The target is a CARDB domain-containing protein from Thermaceae.

Target sequence: MRILHVCTGVMLMATSGLALQSPYHLKVLSWSCQLSPRDAWVRGTVRNIGDRPLQDVRASARVLGRGLRVATNSAPIRARILRPGETASFSVRVPTYFDSKRRCELGFRNPALIQIASLIPDPR

Starting minibinder sequence: QNLIFHQEMTPDQAEQALPFFERSLDILEALLKKGDLSPEALEEIAYEAQQIKSIQQALANFFAKKGDQMSKKSRKFYKKLMKRAKRLLKEAAQ

Folding the sequences together gives this model.
């Protein structure tokens, strides 16, 4: 069927194109979450692994506790413009009011709160 | 439930988002003015246009719900930027 041959061709083109269009723009090289009674400090370094400069990137952190308790904060990374291949540090203080077991989550957003697709390893 | 943190844009965040939107429009406009029609340049234009559309949607959602919490100056700036975005996105689509 001629339609099936066209579908096969489109699938191959999409695969080739998507290999060069990785959805990830950022890669976290390392990060940690230092927990204390009244806050958490989320710190690390991040690299632009895309091919476009990124301006005004913010690191966003969440601290999760027992009973659906969540605290969040964000801070700009230490580069106003992060160019392809460049690395910048980040440090986010997250005030908390709970002492239950805590887990930290990390993400990156622009000032319009749009998520920036990122490769984030487990924290150290 | 997530009762402790706020998931919606605040007025302070919107104040920061407006100049970011303007800078993003400046980038798209500069790319369009170059007139470079190479595949690499067209891909860069498409990327910036998609980013503009996303910012546009986020700000439109904020202003529809909480726009009255912004100063008259900021509401005027928002409207100016939205008009500019519409024009540049139309140009980028050709």
């Amino acid at each position: 069927m001629r339609i099936l041959h066209v579908c096969t061709g489109v699938m191959l083109m999409a695969t080739s194109g998507l290999a060069l269009q990785s959805p990830y723009h950022l890669k976290v090289l390392s990060w940690s979450c230092q927990l204390s009674p009244r806050d958490a400090w989320v710190r690390g370094t991040v690299r632009n692994i895309g091919d476009r400069p990124l301006q005004d990137v913010r690191a966003s952190a969440r601290v999760l506790g027992r009973g659906l308790r969540v605290a969040t904060n964000s801070a700009p990374i230490r580069a106003r413009i992060l160019r392809p291949g460049e690395t910048a540090s980040f440090s986010v203080r997250v005030p908390t009011y709970f002492d239950s077991k805590r887990r930290c989550e990390l993400g990156f957003r622009n000032p319009a709160l749009i998520q920036i697709a990122s490769l984030i390893p487990d924290p150290r | 439930q997530n009762l402790i943190f706020h998931q919606e844009m605040t007025p302070d965040q919107a104040e920061q988002a407006l100049p970011f939107f303007e800078r993003s429009l400046d980038i798209l406009e500069a790319l369009l003015k170059k007139g470079d029609l190479s595949p690499e340049a067209l891909e860069e234009i498409a990327y910036e246009a998609q980013q503009i559309k996303s910012i546009q949607q986020a700000l439109a959602n904020f202003f529809a719900k909480k726009g009255d919490q912004m100063s008259k100056k900021s509401r005027k700036f928002y409207k100016k930027l939205m008009k500019r975005a519409k024009r540049l996105l139309k140009e980028a689509a050709q």

All structures and binding outcomes described here are computed predictions rather than measurements.

## Mutant 1: F20M

Q: Would ordering F20M give me a better binder than I have now?

A: No, it is predicted to be worse. Phe20, on binder helix 1, rests against the target's Gln55, Asp56, Asn110 and Pro111. With methionine, the binder cannot be placed reliably, perhaps because a flexible chain fills this patch less well than a flat ring. The starting design remains the incumbent, the best so far.

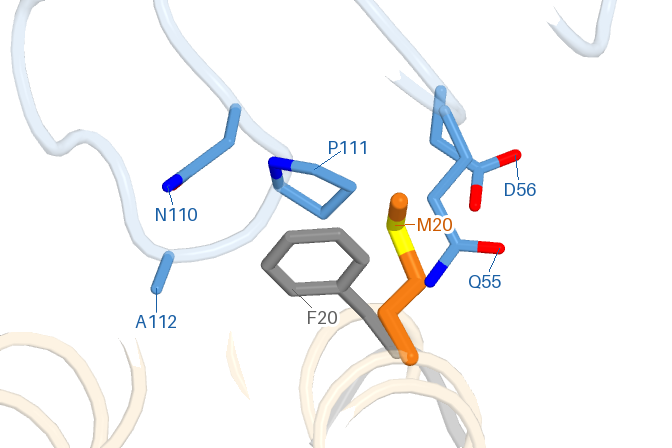
F20M overlaid on the earlier pose, with the old side chain gray, the new one orange, and target Gln55, Asp56, Asn110, Pro111 and Ala112 blue. In every panel, a dashed line is a polar contact in that particular model; some don't hold up in repeat predictions, and the text doesn't count them.

## Mutant 2: I55M

Q: Does the I55M variant weaken or strengthen the binder's association with the target?

A: It weakens the predicted association. Ile55, on binder helix 2, sits against target Ala112, and the mutant has no dependable pose. Methionine is also hydrophobic, so isoleucine's compact, branched shape may be what matters.

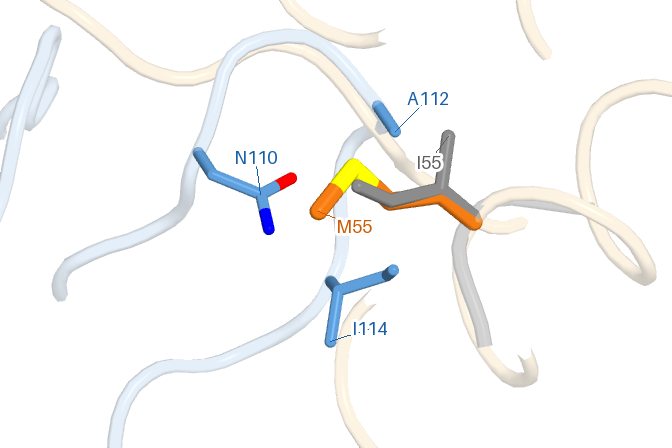
I55M overlaid on the earlier pose, beside target Asn110, Ala112 and Ile114.

## Mutant 3: Y47V

Q: Could Y47V weaken the interaction with the target?

A: Yes, it is expected to. Tyr47, on binder helix 2, lies against the target's His25 and Arg52. Valine may be too short to reach them, though the mutant's placement is too uncertain to confirm this.

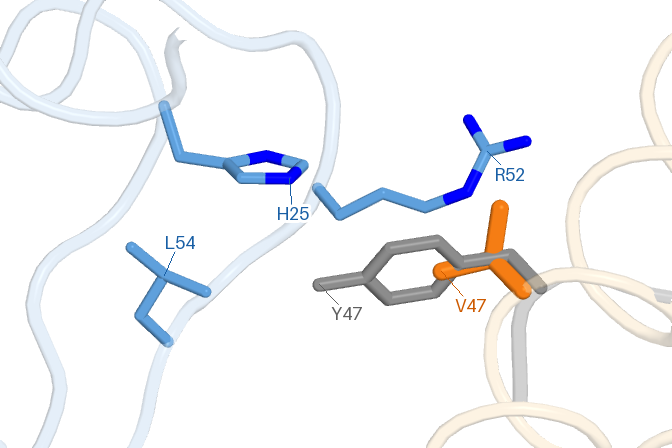
Y47V overlaid on the earlier pose, near target His25, Arg52 and Leu54.

## Mutant 4: F20S+I27Y

Q: Does F20S+I27Y weaken or strengthen binding?

A: It weakens predicted binding. On binder helix 1, serine removes the Phe20 ring, while tyrosine replaces an isoleucine that only grazes target Gln55. No trustworthy pose emerges. Losing the ring is a plausible cause, but neither mutation is tested alone.

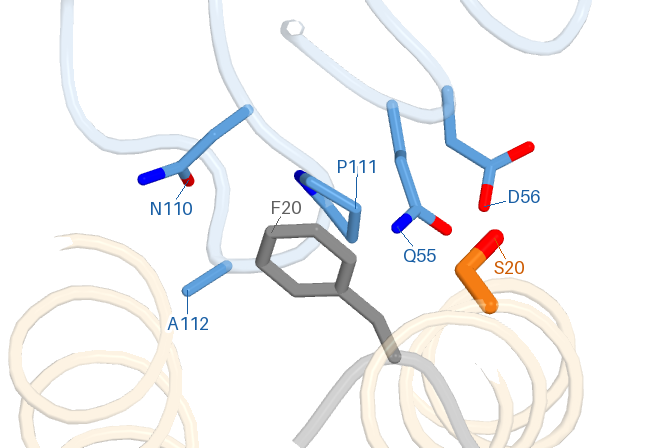
F20S among target Gln55, Asp56, Asn110, Pro111 and Ala112.

## Mutant 5: L3N+E43A

Q: Would ordering L3N+E43A give me a better binder?

A: Yes, a better one is predicted. Binder position 3, in a loop, makes no lasting contact before or after. On helix 2, Ala43 brushes target Arg52, whereas Glu43 has no steady partner. The pose shifts, and so light a contact hardly explains the gain. This mutant becomes the incumbent.

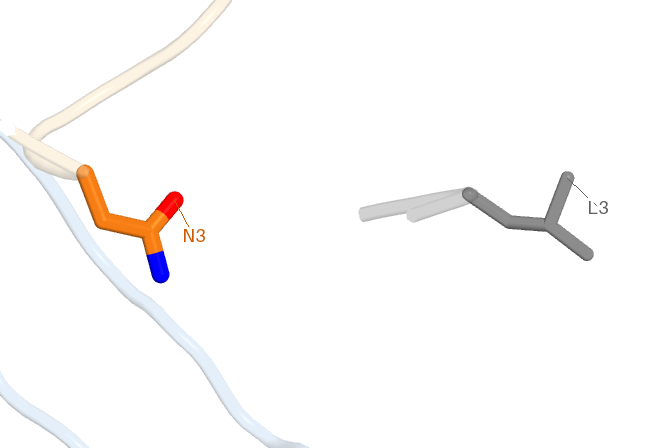
L3N with the old binder overlaid on the new pose and no target residue close enough to draw.

## Mutant 6: E40K

Q: Does the E40K variant weaken or strengthen the association?

A: It strengthens the modelled association. The charge reverses on binder helix 2, yet neither side chain holds a target contact. The binder shifts, bringing its Ile4 against target Glu105 and its Phe20 against target Ala112, while its Arg23 leaves target Gln55. The benefit may therefore be indirect. E40K is carried forward.

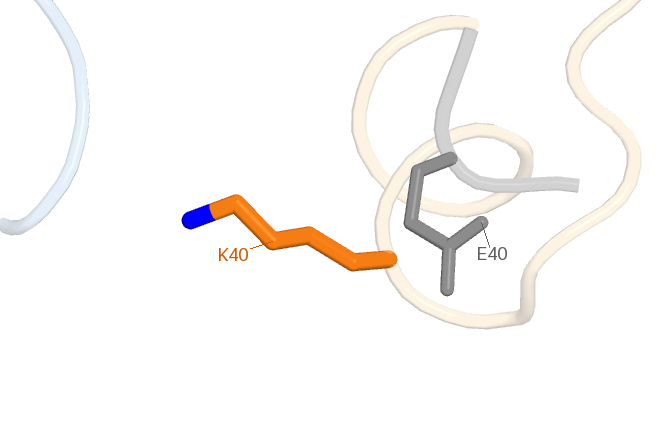
E40K, with no target residue near enough to show.

## Mutant 7: G35K+Y47M

Q: Could G35K+Y47M weaken the interaction?

A: Unlikely; it is predicted to stay similar. Binder loop position 35 has no steady partner either way, and Met47 leans on target Arg52 as tyrosine does, suggesting that a long side chain can serve here. As the pose shifts, binder Glu48 forms a salt bridge with that arginine and binder Arg23 regains target Gln55, but binder Phe20 loses target Ala112. The incumbent stays.

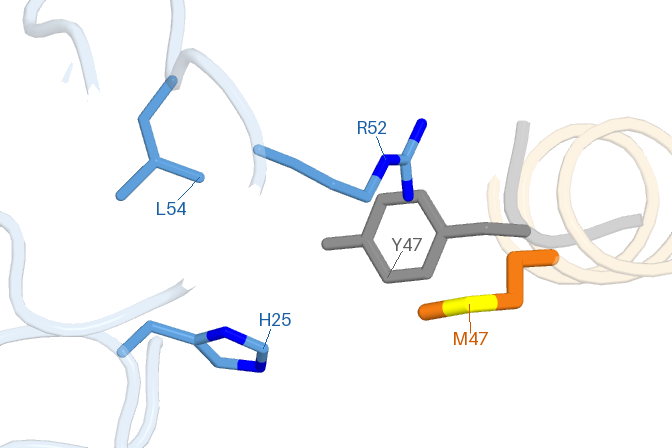
Y47M beside target His25, Arg52 and Leu54.

## Mutant 8: E44Y

Q: Does E44Y weaken or strengthen binding?

A: Neither; predicted binding is steady. Glu44, on binder helix 2, only skims target Arg52. Tyrosine settles against it, and binder Tyr47 picks up target His25. The added contact brings no clear benefit, so the mutation is left behind.

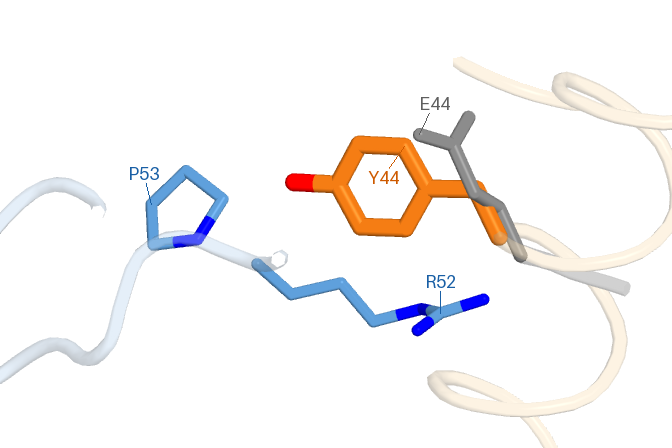
E44Y next to target Arg52 and Pro53.

## Mutant 9: Q16E+S54Q

Q: Would ordering Q16E+S54Q give me a better binder than the incumbent?

A: Yes, according to the prediction. On binder helix 1, Gln16 scarcely reaches target Pro111, whereas the negative Glu16 forms a salt bridge with target Arg58. On helix 2, Gln54 meets target Ile114 more fully than the shorter serine. The pose also shifts, letting binder Arg23 hydrogen-bond to target Gln55 and binder Tyr47 meet target His25. Either mutation could be responsible, and both join the incumbent.

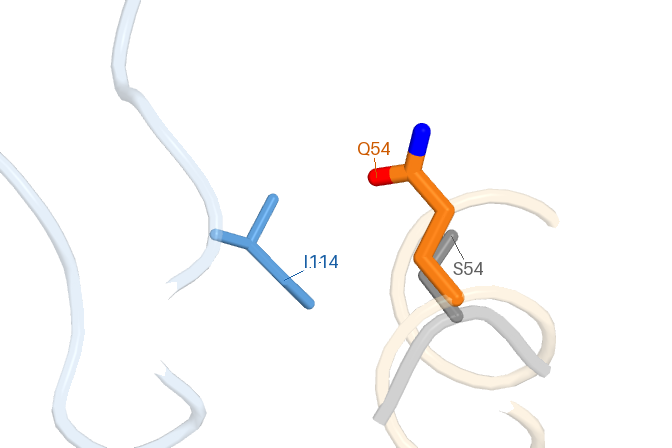
S54Q alongside target Ile114.

## Mutant 10: I55Y

Q: Does the I55Y variant weaken or strengthen the association?

A: It greatly weakens the computed association. Binder Ile55 fits against target Ala112, but with tyrosine no convincing pose is found. Together with I55M, this suggests a snug site that suits neither a longer chain nor a bulky ring.

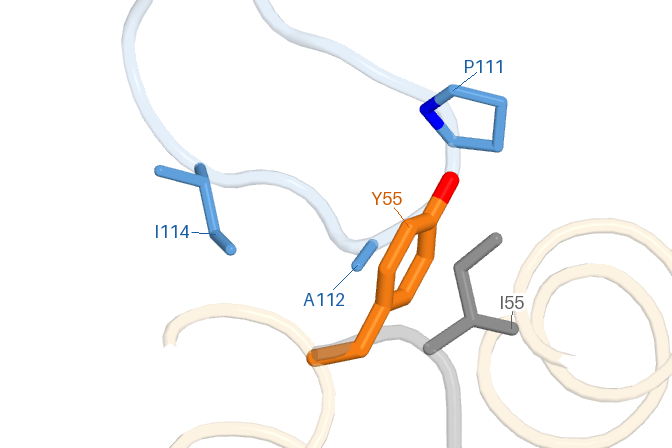
I55Y near target Pro111, Ala112 and Ile114.

## Mutant 11: R23I

Q: Could R23I weaken the interaction?

A: Yes, and the predicted loss is large. Arg23, on binder helix 1, hydrogen-bonds to target Gln55 and pairs with target Asp56, despite the like charge of target Arg80 nearby. Isoleucine merely rests against Gln55, and binder Phe20 also loses touch with Asp56. Arginine's polar contacts apparently outweigh any repulsion, so it stays.

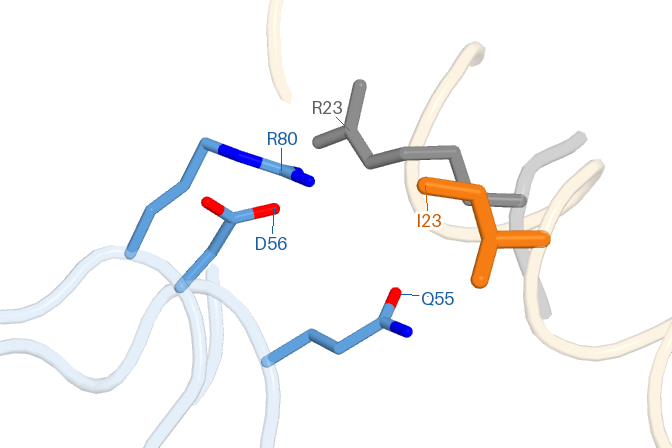
R23I with target Gln55, Asp56 and Arg80.

## Mutant 12: I4D+Y47E

Q: Does I4D+Y47E weaken or strengthen binding?

A: Neither; modelled binding is about the same. In the binder's opening loop, Asp4 gives up isoleucine's contact with target Arg62. Binder Glu47 trades tyrosine's packing against target His25 and Arg52 for a salt bridge to that arginine, which binder Glu48 also engages. Gains and losses may cancel, and the incumbent is unchanged.

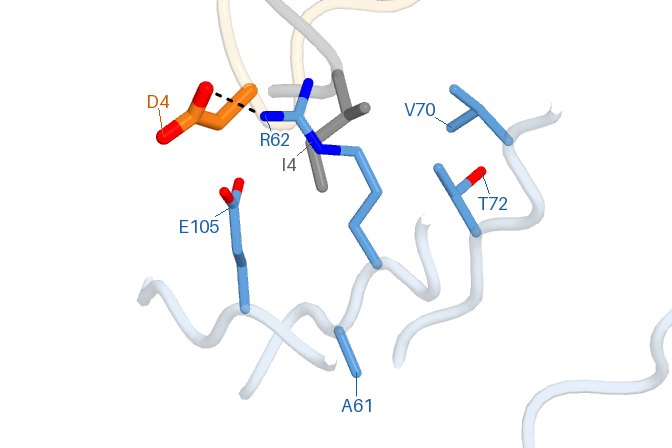
I4D near target Ala61, Arg62, Val70, Thr72 and Glu105.

## Mutant 13: A43Q+Q54F

Q: Would ordering A43Q+Q54F give me a better binder?

A: No, a worse one is expected. Binder position 43 still only brushes target Arg52, and binder Phe54 lies against target Ile114 as glutamine does. These contacts do not explain the decline, and neither mutation is kept.

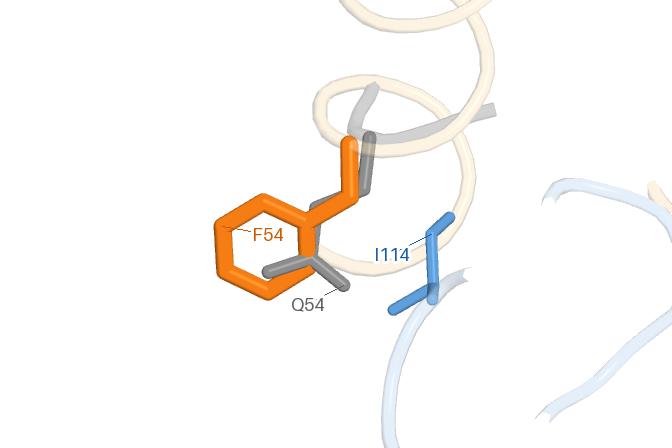
Q54F beside target Ile114.

## Mutant 14: F20Y

Q: Does the F20Y variant weaken or strengthen the association?

A: It is predicted to do neither. Binder Tyr20 keeps the ring's contacts with target Gln55, Asp56, Asn110 and Pro111, adding a hydrogen bond to Asn110. Meanwhile, binder Arg23 loses its hydrogen bond to Gln55, and binder Phe5 its packing against target Arg109. The ring seems to matter more than the hydroxyl. The incumbent keeps Phe20.

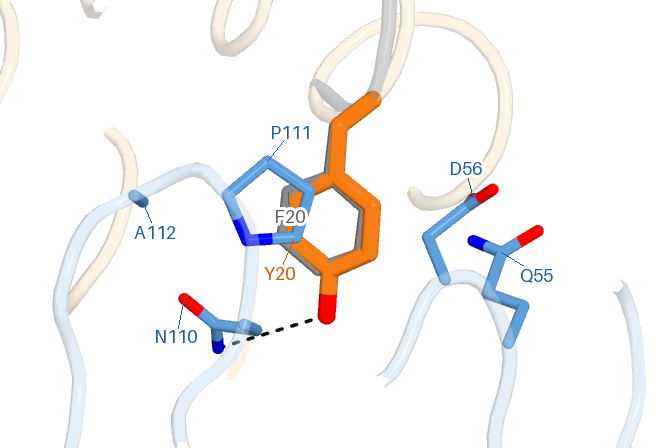
F20Y with the old binder overlaid on the new pose, among target Gln55, Asp56, Asn110, Pro111 and Ala112.

## Mutant 15: E44D

Q: Could E44D weaken the interaction?

A: Unlikely; it is predicted to strengthen it. Binder Asp44 forms a salt bridge with target Arg52, which Glu44 only grazes. Binder Lys40 now pairs with target Asp51, although it also approaches the positive Arg52. The shorter acid may align these neighbouring charge pairs better. This mutant becomes the incumbent.

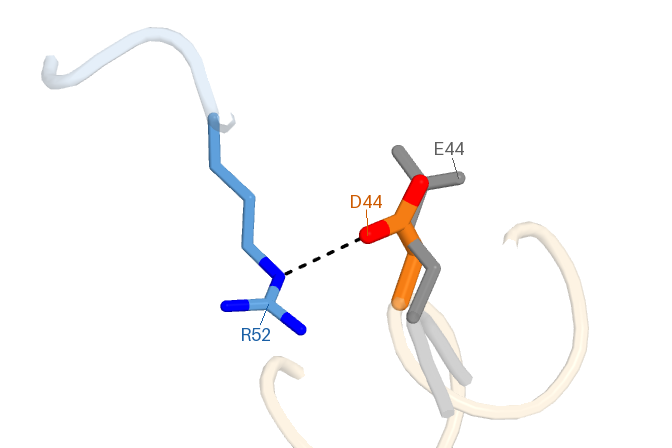
E44D next to target Arg52.

## Mutant 16: K40M

Q: Does K40M weaken or strengthen binding?

A: It sharply weakens predicted binding. Binder Met40 loses lysine's salt bridge with target Asp51 and finds no steady partner, while binder Phe5 stops packing against target Ala61 and Arg109. Since lysine also outperforms glutamate here, its positive charge probably matters. Lys40 stays.

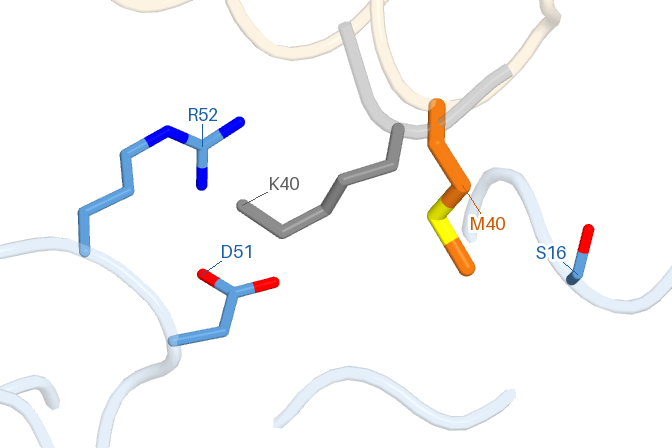
K40M with target Ser16, Asp51 and Arg52.

## The resulting design

The best design of the series is mutant 15, which carries L3N+Q16E+E40K+E43A+E44D+S54Q. It is predicted to be far better than the start, and its interface is modelled with confidence.

Final sequence: QNNIFHQEMTPDQAEEALPFFERSLDILEALLKKGDLSPKALADIAYEAQQIKQIQQALANFFAKKGDQMSKKSRKFYKKLMKRAKRLLKEAAQ

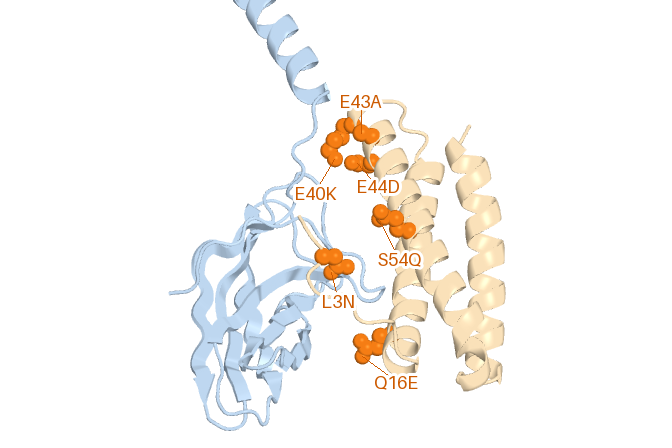
The whole final complex, with the target pale blue, the binder pale orange and the side chains that differ from the start as orange spheres.

## What this target wants

The predictions favor well-fitted hydrophobic side chains around the target loop from Pro111 to Ile114. Binder position 20 does best with an aromatic ring, either phenylalanine or tyrosine, and position 55 with isoleucine. Binder Met9, Gln13 and Ala17 also cover this loop, and binder Phe5 lies across the target's strands, though none of these is varied.

Around that patch, the predictions favor complementary charges: binder Arg23 for target Asp56, binder Lys40 for target Asp51, and binder Asp44 for target Arg52. Binder Glu16 and Gln54, facing target Arg58 and Ile114, are supported only as a pair. Binder position 47 appears to need enough reach to engage target Arg52. Tyrosine serves, while methionine and glutamate each hold level alongside another mutation.

The predictions argue against removing the ring at binder position 20, placing a longer or bulkier residue at 55, shortening 47 to valine, or exchanging the positive charge at 23 or 40 for a hydrophobic side chain.